# Mutating a nanobody against the bacterial protein Pro_0144

The nanobody covered a patch of the bacterial UPF0367 protein Pro_0144 where a helix lay beside β-strands, presenting a mixture of charged, polar and hydrophobic side chains. Everything said here about binding, structures and outcomes alike, came from computational prediction rather than measurement.

Target sequence: MYLIELALKLSPLPLSVQRKKLEDAKALYNQLKESLKKGDPRLLEISCEQVEDKKIAVLVSEVLAVQMYEKTAGAGGNRRPGFSFDE

Starting nanobody: QVQLVESGGGVVQPGRSLRLSCAASGFTFSNYYMGWYRQAPGKQRELVAYISLDGSTTRYADSVKGRFTISRDNSKNTMYLQMNSLKPEDTAVYYCARYDGFTREWNYWGQGTQVTVSS

Backbone model:
Amino acid sequence: MYLIELALKLSPLPLSVQRKKLEDAKALYNQLKESLKKGDPRLLEISCEQVEDKKIAVLVSEVLAVQMYEKTAGAGGNRRPGFSFDE
Amino acid sequence: QVQLVESGGGVVQPGRSLRLSCAASGFTFSNYYMGWYRQAPGKQRELVAYISLDGSTTRYADSVKGRFTISRDNSKNTMYLQMNSLKPEDTAVYYCARYDGFTREWNYWGQGTQVTVSS
């Protein structure tokens, strides 16, 4: 299970969606980078695979950063951190 | 501007082969799952095959397994469909399709190329 997180310029809450397969997560991450580079489209809608009714819509100009990492449910061990204010 | 242009269709007899090509432009081809759909007269479009970003994963409809082979060449921005042992029921317009990783839908299509298999 992979998480794609978007940090926003003026919001403390990141937006996120999930993909089950690594290749699907890579495709989304790379397509996001392409959109950020071009500034196009102006409004971007992204669906979540794990939460079927979850969709996010974001102004591309307001995205500060994008992060992709494997989400682990395991207790203990080193989890890759997401964007967080409680660290 | 995104473009998908299919070619290689034609009229052939049952048991023969055709190879379809899809030339892609206006986007980073290697970042997208690509696929082939077909639509027979009076029928809904159906997925025939799709291929992952680097070609490592392929999937086929049961009706074409073992007869059709999907491939891609990312250096040429081109996807292919090798269609062997063609049957009359393969008669359709074949469409190149691009998968949208944001919405998780097949939402961009080429113009199509006609394949007709008749004796």

Residues were numbered sequentially along each chain, without an antibody numbering scheme. Each variant was built from and compared with the incumbent, the best design up to that point.

1. Changing F to L at position 102, in CDR3, was predicted to be harmless but no improvement, so F102 stayed. Both side chains nestled among target L28, Q31, L32, L44 and I46, and both backbones paired with that of target S47, although leucine lost another hydrogen bond to that residue. This largely hydrophobic pocket apparently did not require an aromatic ring.

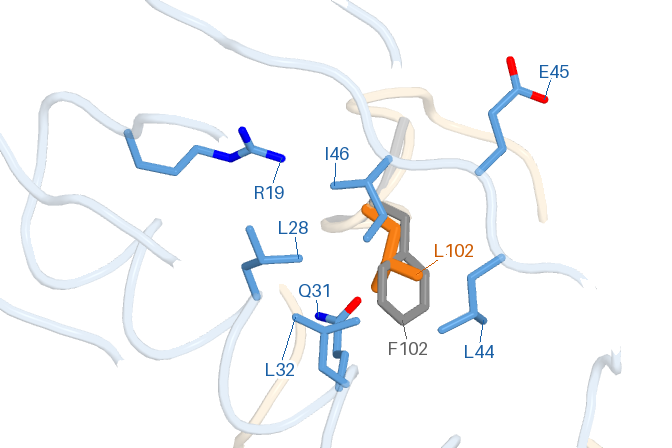
F (gray) to L (orange) at position 102, with target residues in blue, including L28, L32, L44 and I46. Here and below, any dashes link polar atoms that lie close in one sampled model; the description keeps to bonds found in a majority of the models.

2. A variant combining D to E at position 54 with F to M at position 102 ranked better and became the incumbent. In CDR2, D54 had sat close to the like-charged target E23, whereas E54 only grazed it, and binder S56 gained a hydrogen bond to it. M102 kept the pocket contacts. Reduced repulsion or the fit of a flexible hydrophobic chain could have accounted for the gain.

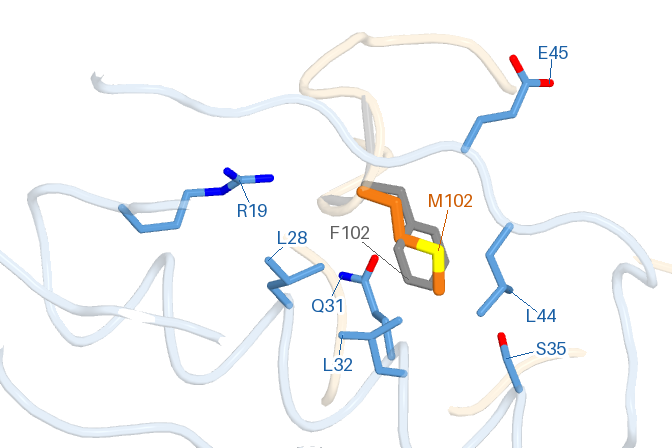
F to M at position 102, among target L28, Q31, L32 and L44.

3. The predicted effect of S to N at position 52 with M to F at position 102 was negative. N52 bonded to target E23 as serine had, and F102 refilled the pocket. However, binder S56 lost its bond to target E23, and binder E54 now lay close to that acid, suggesting a less favorable CDR2 arrangement. Neither mutation was kept.

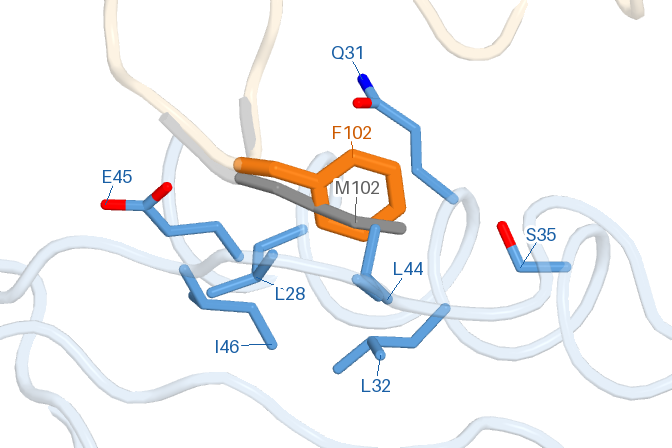
M to F at position 102, with target L28, L32, L44 and I46.

4. With F to Y at position 27 and M to H at position 102, the design ranked far worse and was discarded. In CDR1, Y27 lost a marginal contact with target E34. H102 touched the same residues as methionine, so the contacts hardly explained the drop. Burying a polar ring among leucines may have been costly, but its effect was not isolated.

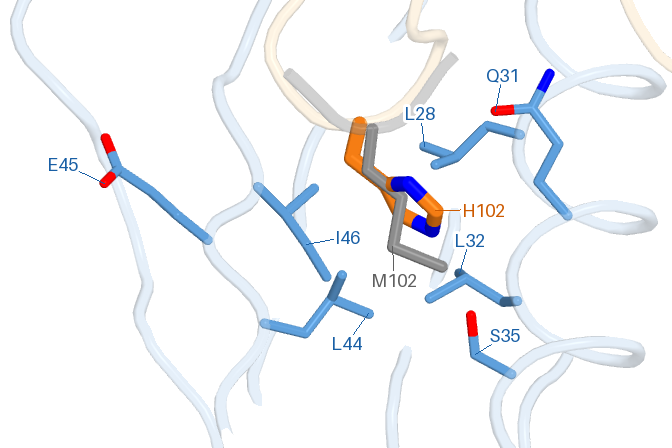
M to H at position 102, surrounded by target L28, Q31, L32 and I46.

5. Mutating N to T at position 31 and G to W at position 101 was predicted to be harmful, and the incumbent stood. T31 gave up contacts with target N30 and Q31. W101 added packing against target D24, A27 and L28, but binder Y33 and S52 lost hydrogen bonds to target D24 and E23, respectively. The large indole may have crowded its neighbors.

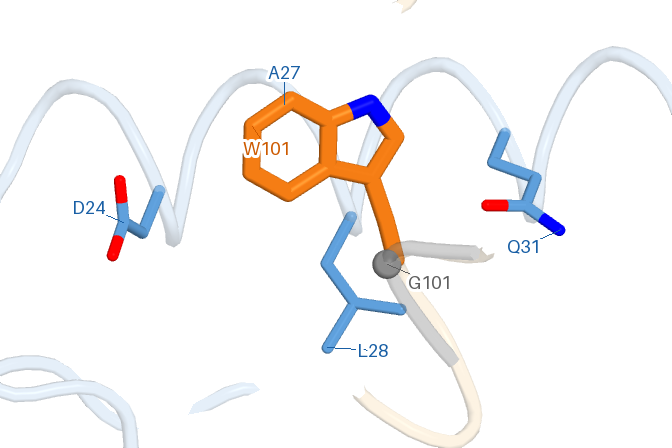
G to W at position 101, beside target D24, A27, L28 and Q31.

6. On its own, S to K at position 52 was predicted to be helpful, and it was carried forward. Serine had hydrogen-bonded to target E23; lysine still lay against that residue and also formed a salt bridge with target D24. A long, positive side chain seemed to suit this acidic pair, despite the nearby positive charge of target K21.

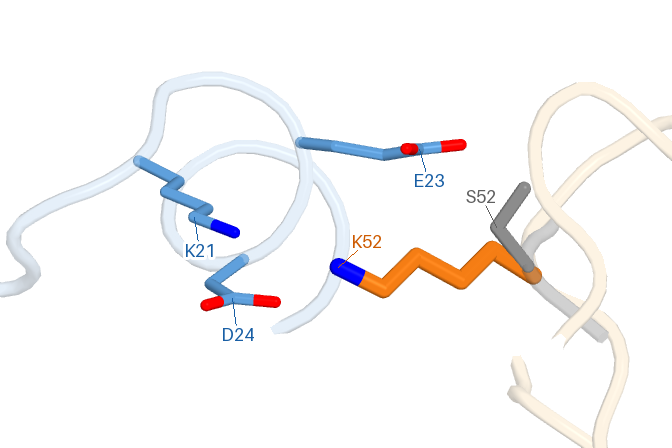
S to K at position 52, near target K21, E23 and D24.

7. Pairing Y to R at position 33 with T to H at position 57 left the rank about the same, and neither was adopted. Y33 had packed against target E23, D24 and A27 and made hydrogen bonds there; R33 offered a salt bridge to target D24 instead. H57 preserved threonine's bond to target E23. The new charge pair and added CDR2 contacts may have offset the losses.

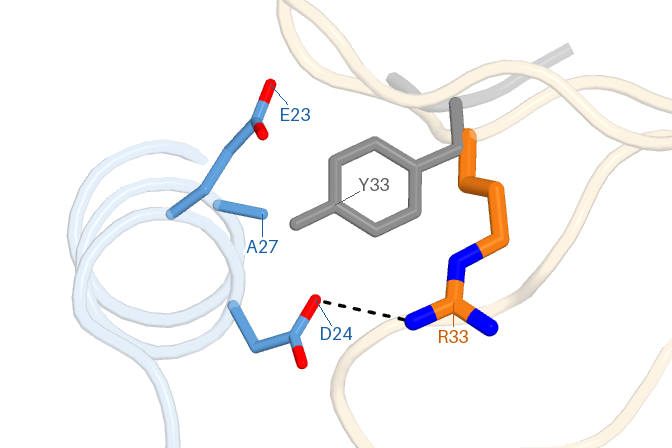
Y to R at position 33, facing target E23, D24 and A27.

8. S to N at position 56 together with R to Y at position 104 had a strongly negative predicted effect and was rejected. Position 56 made no steady contact before or after. Y104 retained packing on target R19 and E49 and added hydrogen bonds, but binder T103 lost its backbone bond to target S47. That loss, or removing a positive charge near target E49, may have outweighed the relief of repulsion from target R19.

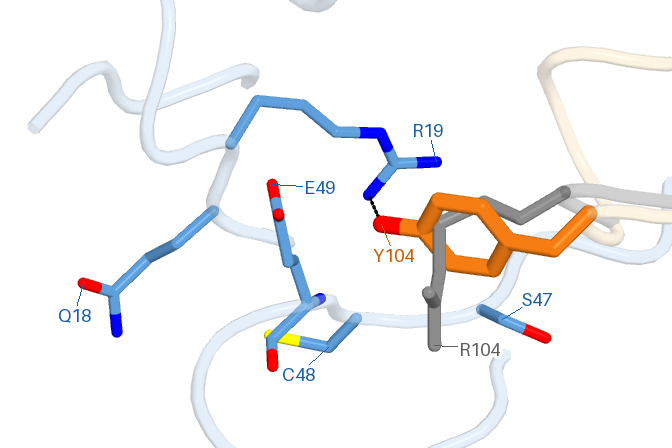
R to Y at position 104, alongside target R19, S47, C48 and E49.

9. The variant carrying F to R at position 27 and D to H at position 100 ranked far worse and was dropped. F27 had only brushed target E34 and K38, R27 made no lasting contact, and position 100 remained at the fringe of target Q31. These contacts did not explain the result. Phenylalanine at position 27 often supports the CDR1 fold, so an internal disturbance was possible.

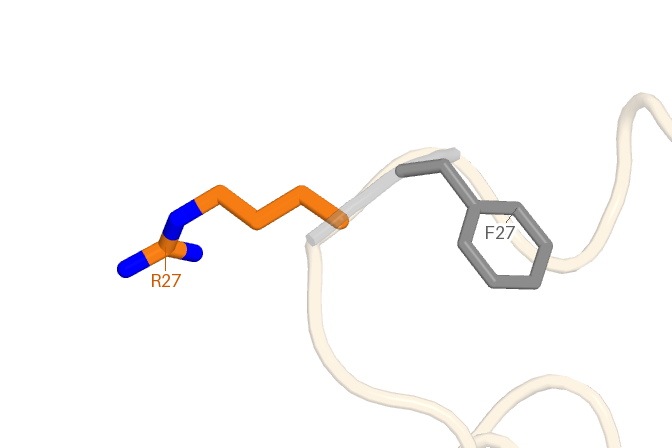
F to R at position 27, with the old binder superimposed on the new pose.

10. For Y to F at position 33 with G to A at position 101, the predicted effect was positive, and both entered the incumbent. F33 gave up tyrosine's hydrogen bonds but still rested on target E23, D24 and A27. A101 kept the backbone bonds to target R19 and Q31 while adding contact with target A27 and L28. Its methyl group plausibly filled a small hydrophobic gap, although the two mutations were not separated.

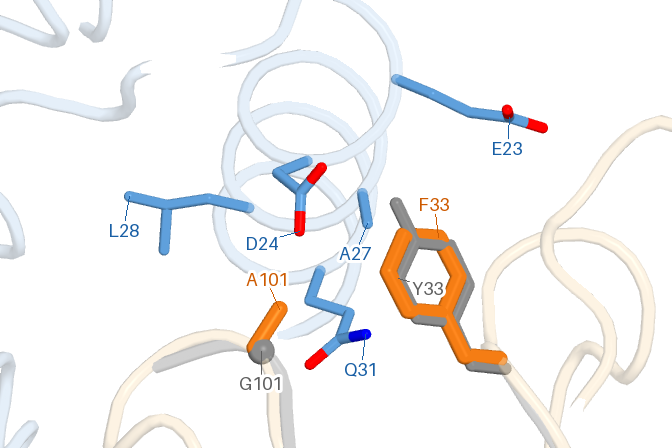
Y to F at position 33 and G to A at position 101, against target E23, D24, A27, L28 and Q31.

11. A single mutation, A to T at position 101, was predicted to be very harmful, so alanine remained. Threonine gained a hydrogen bond to target Q31 but lost contact with target L28, and CDR2 lost contacts with target E23 and K26. The space against the helix seemed poorly suited to a branched, polar side chain.

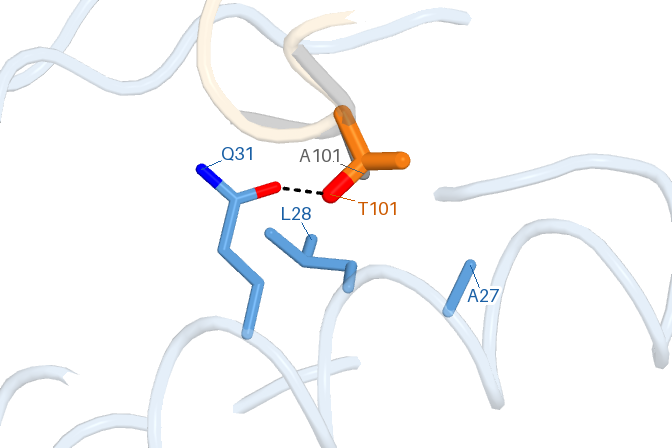
A to T at position 101, next to target A27, L28 and Q31.

12. Introducing T to R at position 28 and M to E at position 102 gave a variant that ranked worse and was set aside. Binder R28 lost threonine's hydrogen bonds to target E34. E102 bonded to target S35 but no longer touched target L44 or I46. Both the missing CDR1 bonds and a charge in the hydrophobic pocket were plausible costs.

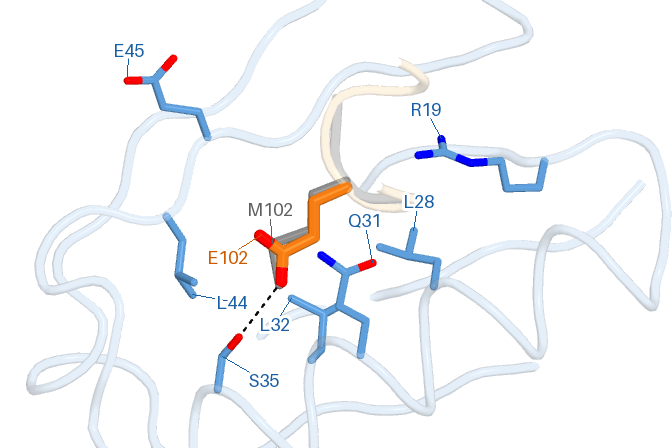
M to E at position 102, with target L28, L32, S35 and L44.

13. The combination of F to A at position 33 and R to T at position 104 ranked far worse, leaving the incumbent in place. A33 lost the ring's packing on the target helix. R104 had lain against target R19 and E49 and bonded to target S47 and C48, whereas T104 scarcely reached that surface. Shortening both side chains probably removed support from two separate patches.

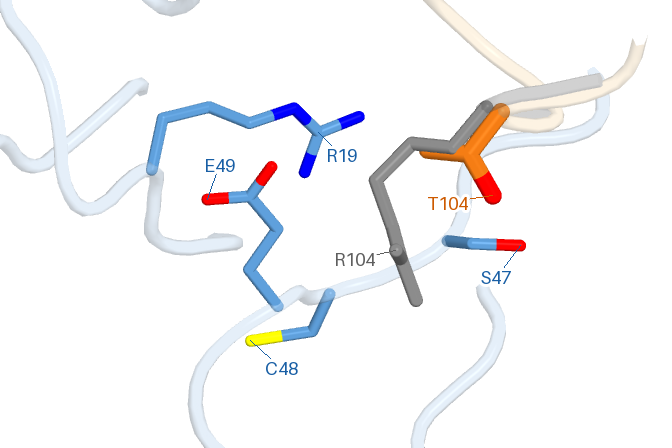
R to T at position 104, near target R19, S47, C48 and E49.

14. Changing L to K at position 53 and Y to S at position 99 was predicted to be strongly harmful, and neither change survived. L53 had spanned target E23, K26 and A27, while K53 touched only the first and lost its backbone bond. S99 lost a faint contact with target Q31. Lysine may have been unwelcome near target K26, or binder Y99 may have helped shape CDR3.

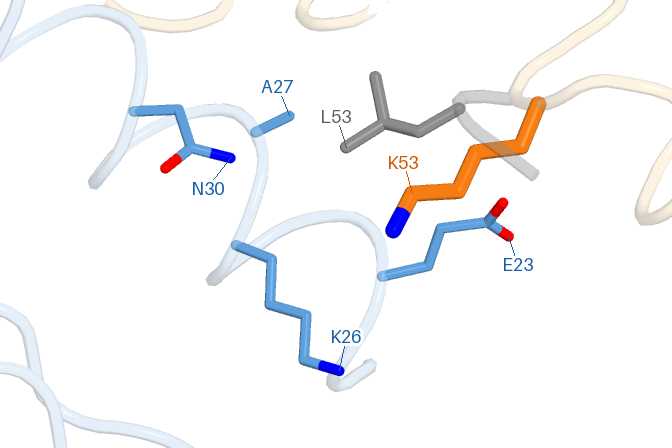
L to K at position 53, beside target E23, K26, A27 and N30.

15. Y to R at position 99 plus D to N at position 100 was predicted to be helpful, giving a new incumbent. Both positions only skimmed target Q31 before and after. The gains appeared in CDR1, where N31 bonded to target N30 and E34, and Y32 packed against target E34. The benefit was probably indirect, perhaps through loop shape or a more positive charge facing an acidic surface.

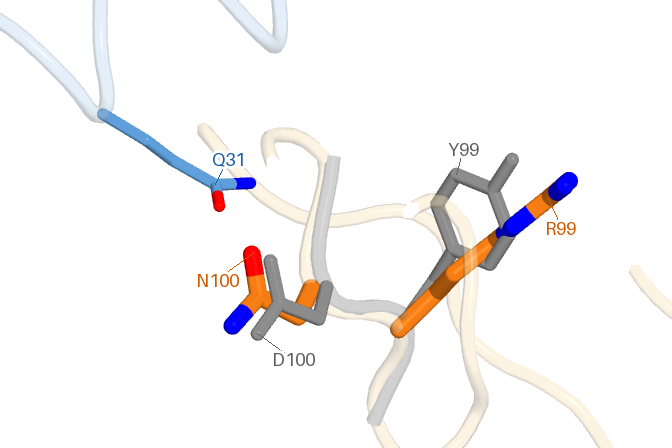
Y to R at position 99 and D to N at position 100, with target Q31.

16. The predicted effect of A to L at position 101 with M to Y at position 102 was strongly negative, and the incumbent held. L101 lost packing on target L28 and the backbone bond to target Q31. Y102 stayed in the pocket and added hydrogen bonds, including one to target S35, but binder N31 lost contacts with target N30 and Q31. The combined bulk may have shifted the binder on the helix.

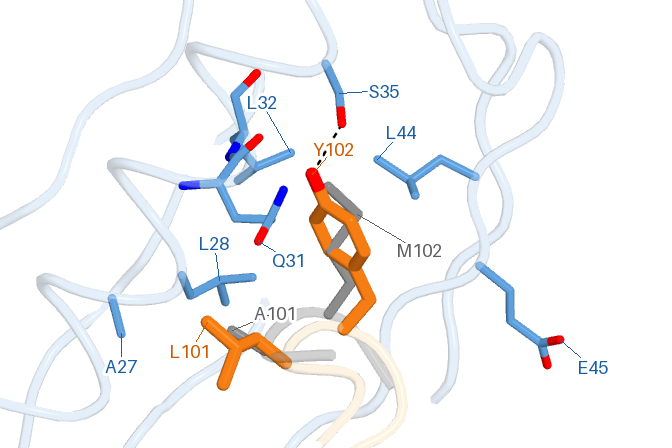
A to L at position 101 and M to Y at position 102, among target A27, L28, Q31, L32 and S35.

17. With only K to N at position 52, the design ranked worse, and lysine was retained. Asparagine lost the salt bridge to target D24 and hardly touched target E23, to which binder L53 also lost its backbone bond. This supported the inference that position 52 benefited from reach and positive charge.

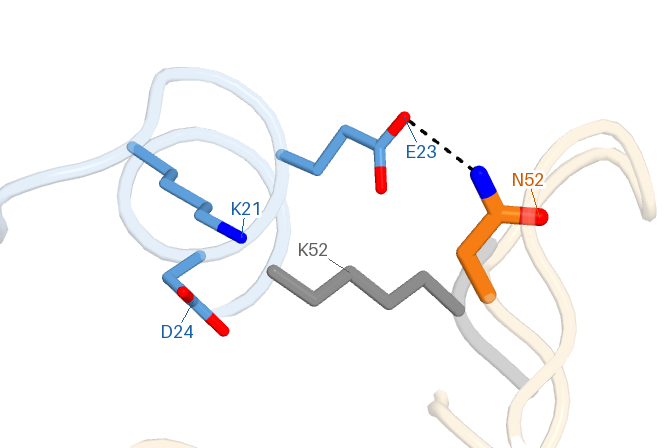
K to N at position 52, facing target K21, E23 and D24.

18. Mutating Y to E at position 32 and R to T at position 104 was predicted to be very harmful, and the variant was rejected. Y32 had packed against target Q31 and E34 and bonded to the latter; E32 made only glancing contact with target Q31, possibly repelled by target E34. T104 again forfeited arginine's packing and hydrogen bonds. A new salt bridge from binder R99 to target D24 evidently did not compensate.

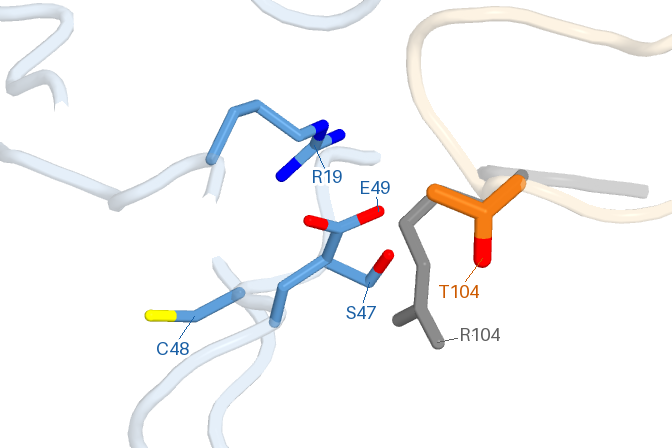
R to T at position 104, alongside target R19, S47, C48 and E49.

The best design overall was variant 15, which ranked far better than the start and had a confidently predicted interface. It carried Y to F at position 33, S to K at 52, D to E at 54, Y to R at 99, D to N at 100, G to A at 101 and F to M at 102.

Final nanobody: QVQLVESGGGVVQPGRSLRLSCAASGFTFSNYFMGWYRQAPGKQRELVAYIKLEGSTTRYADSVKGRFTISRDNSKNTMYLQMNSLKPEDTAVYYCARRNAMTREWNYWGQGTQVTVSS

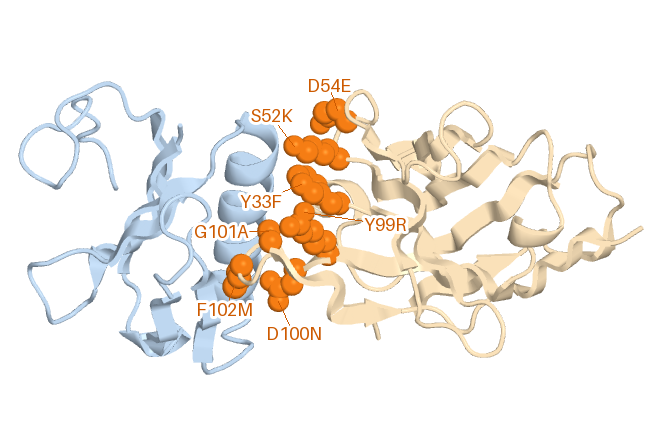
The final complex, with the target in pale blue, the binder in pale orange and side chains that differ from the start as orange spheres.

The predictions favored a binder anchored by CDR3, with backbone bonds to target R19, Q31 and S47 and a nonpolar side chain at position 102 in the pocket lined by target L28, L32, L44 and I46. Methionine served there in the best design, and leucine and phenylalanine ranked alike. On either side, the favored residues were a small alanine at 101 and a long arginine at 104, although the arginine was never changed alone. Along the target helix, the predictions favored binder K52 opposite the acidic pair, packing from binder Y32, F33 and L53, and hydrogen bonds from binder N31, with binder R99 and N100 possibly helping indirectly.

The clearest things to avoid were threonine at 101 and asparagine in place of lysine at 52. Paired mutations also argued, less directly, against bulk at 101, polar or charged groups at 102, short side chains at 33 and 104, an acid at 32, lysine at 53 and replacement of binder F27. An extra hydrogen bond was generally a poor predicted trade for a close hydrophobic fit.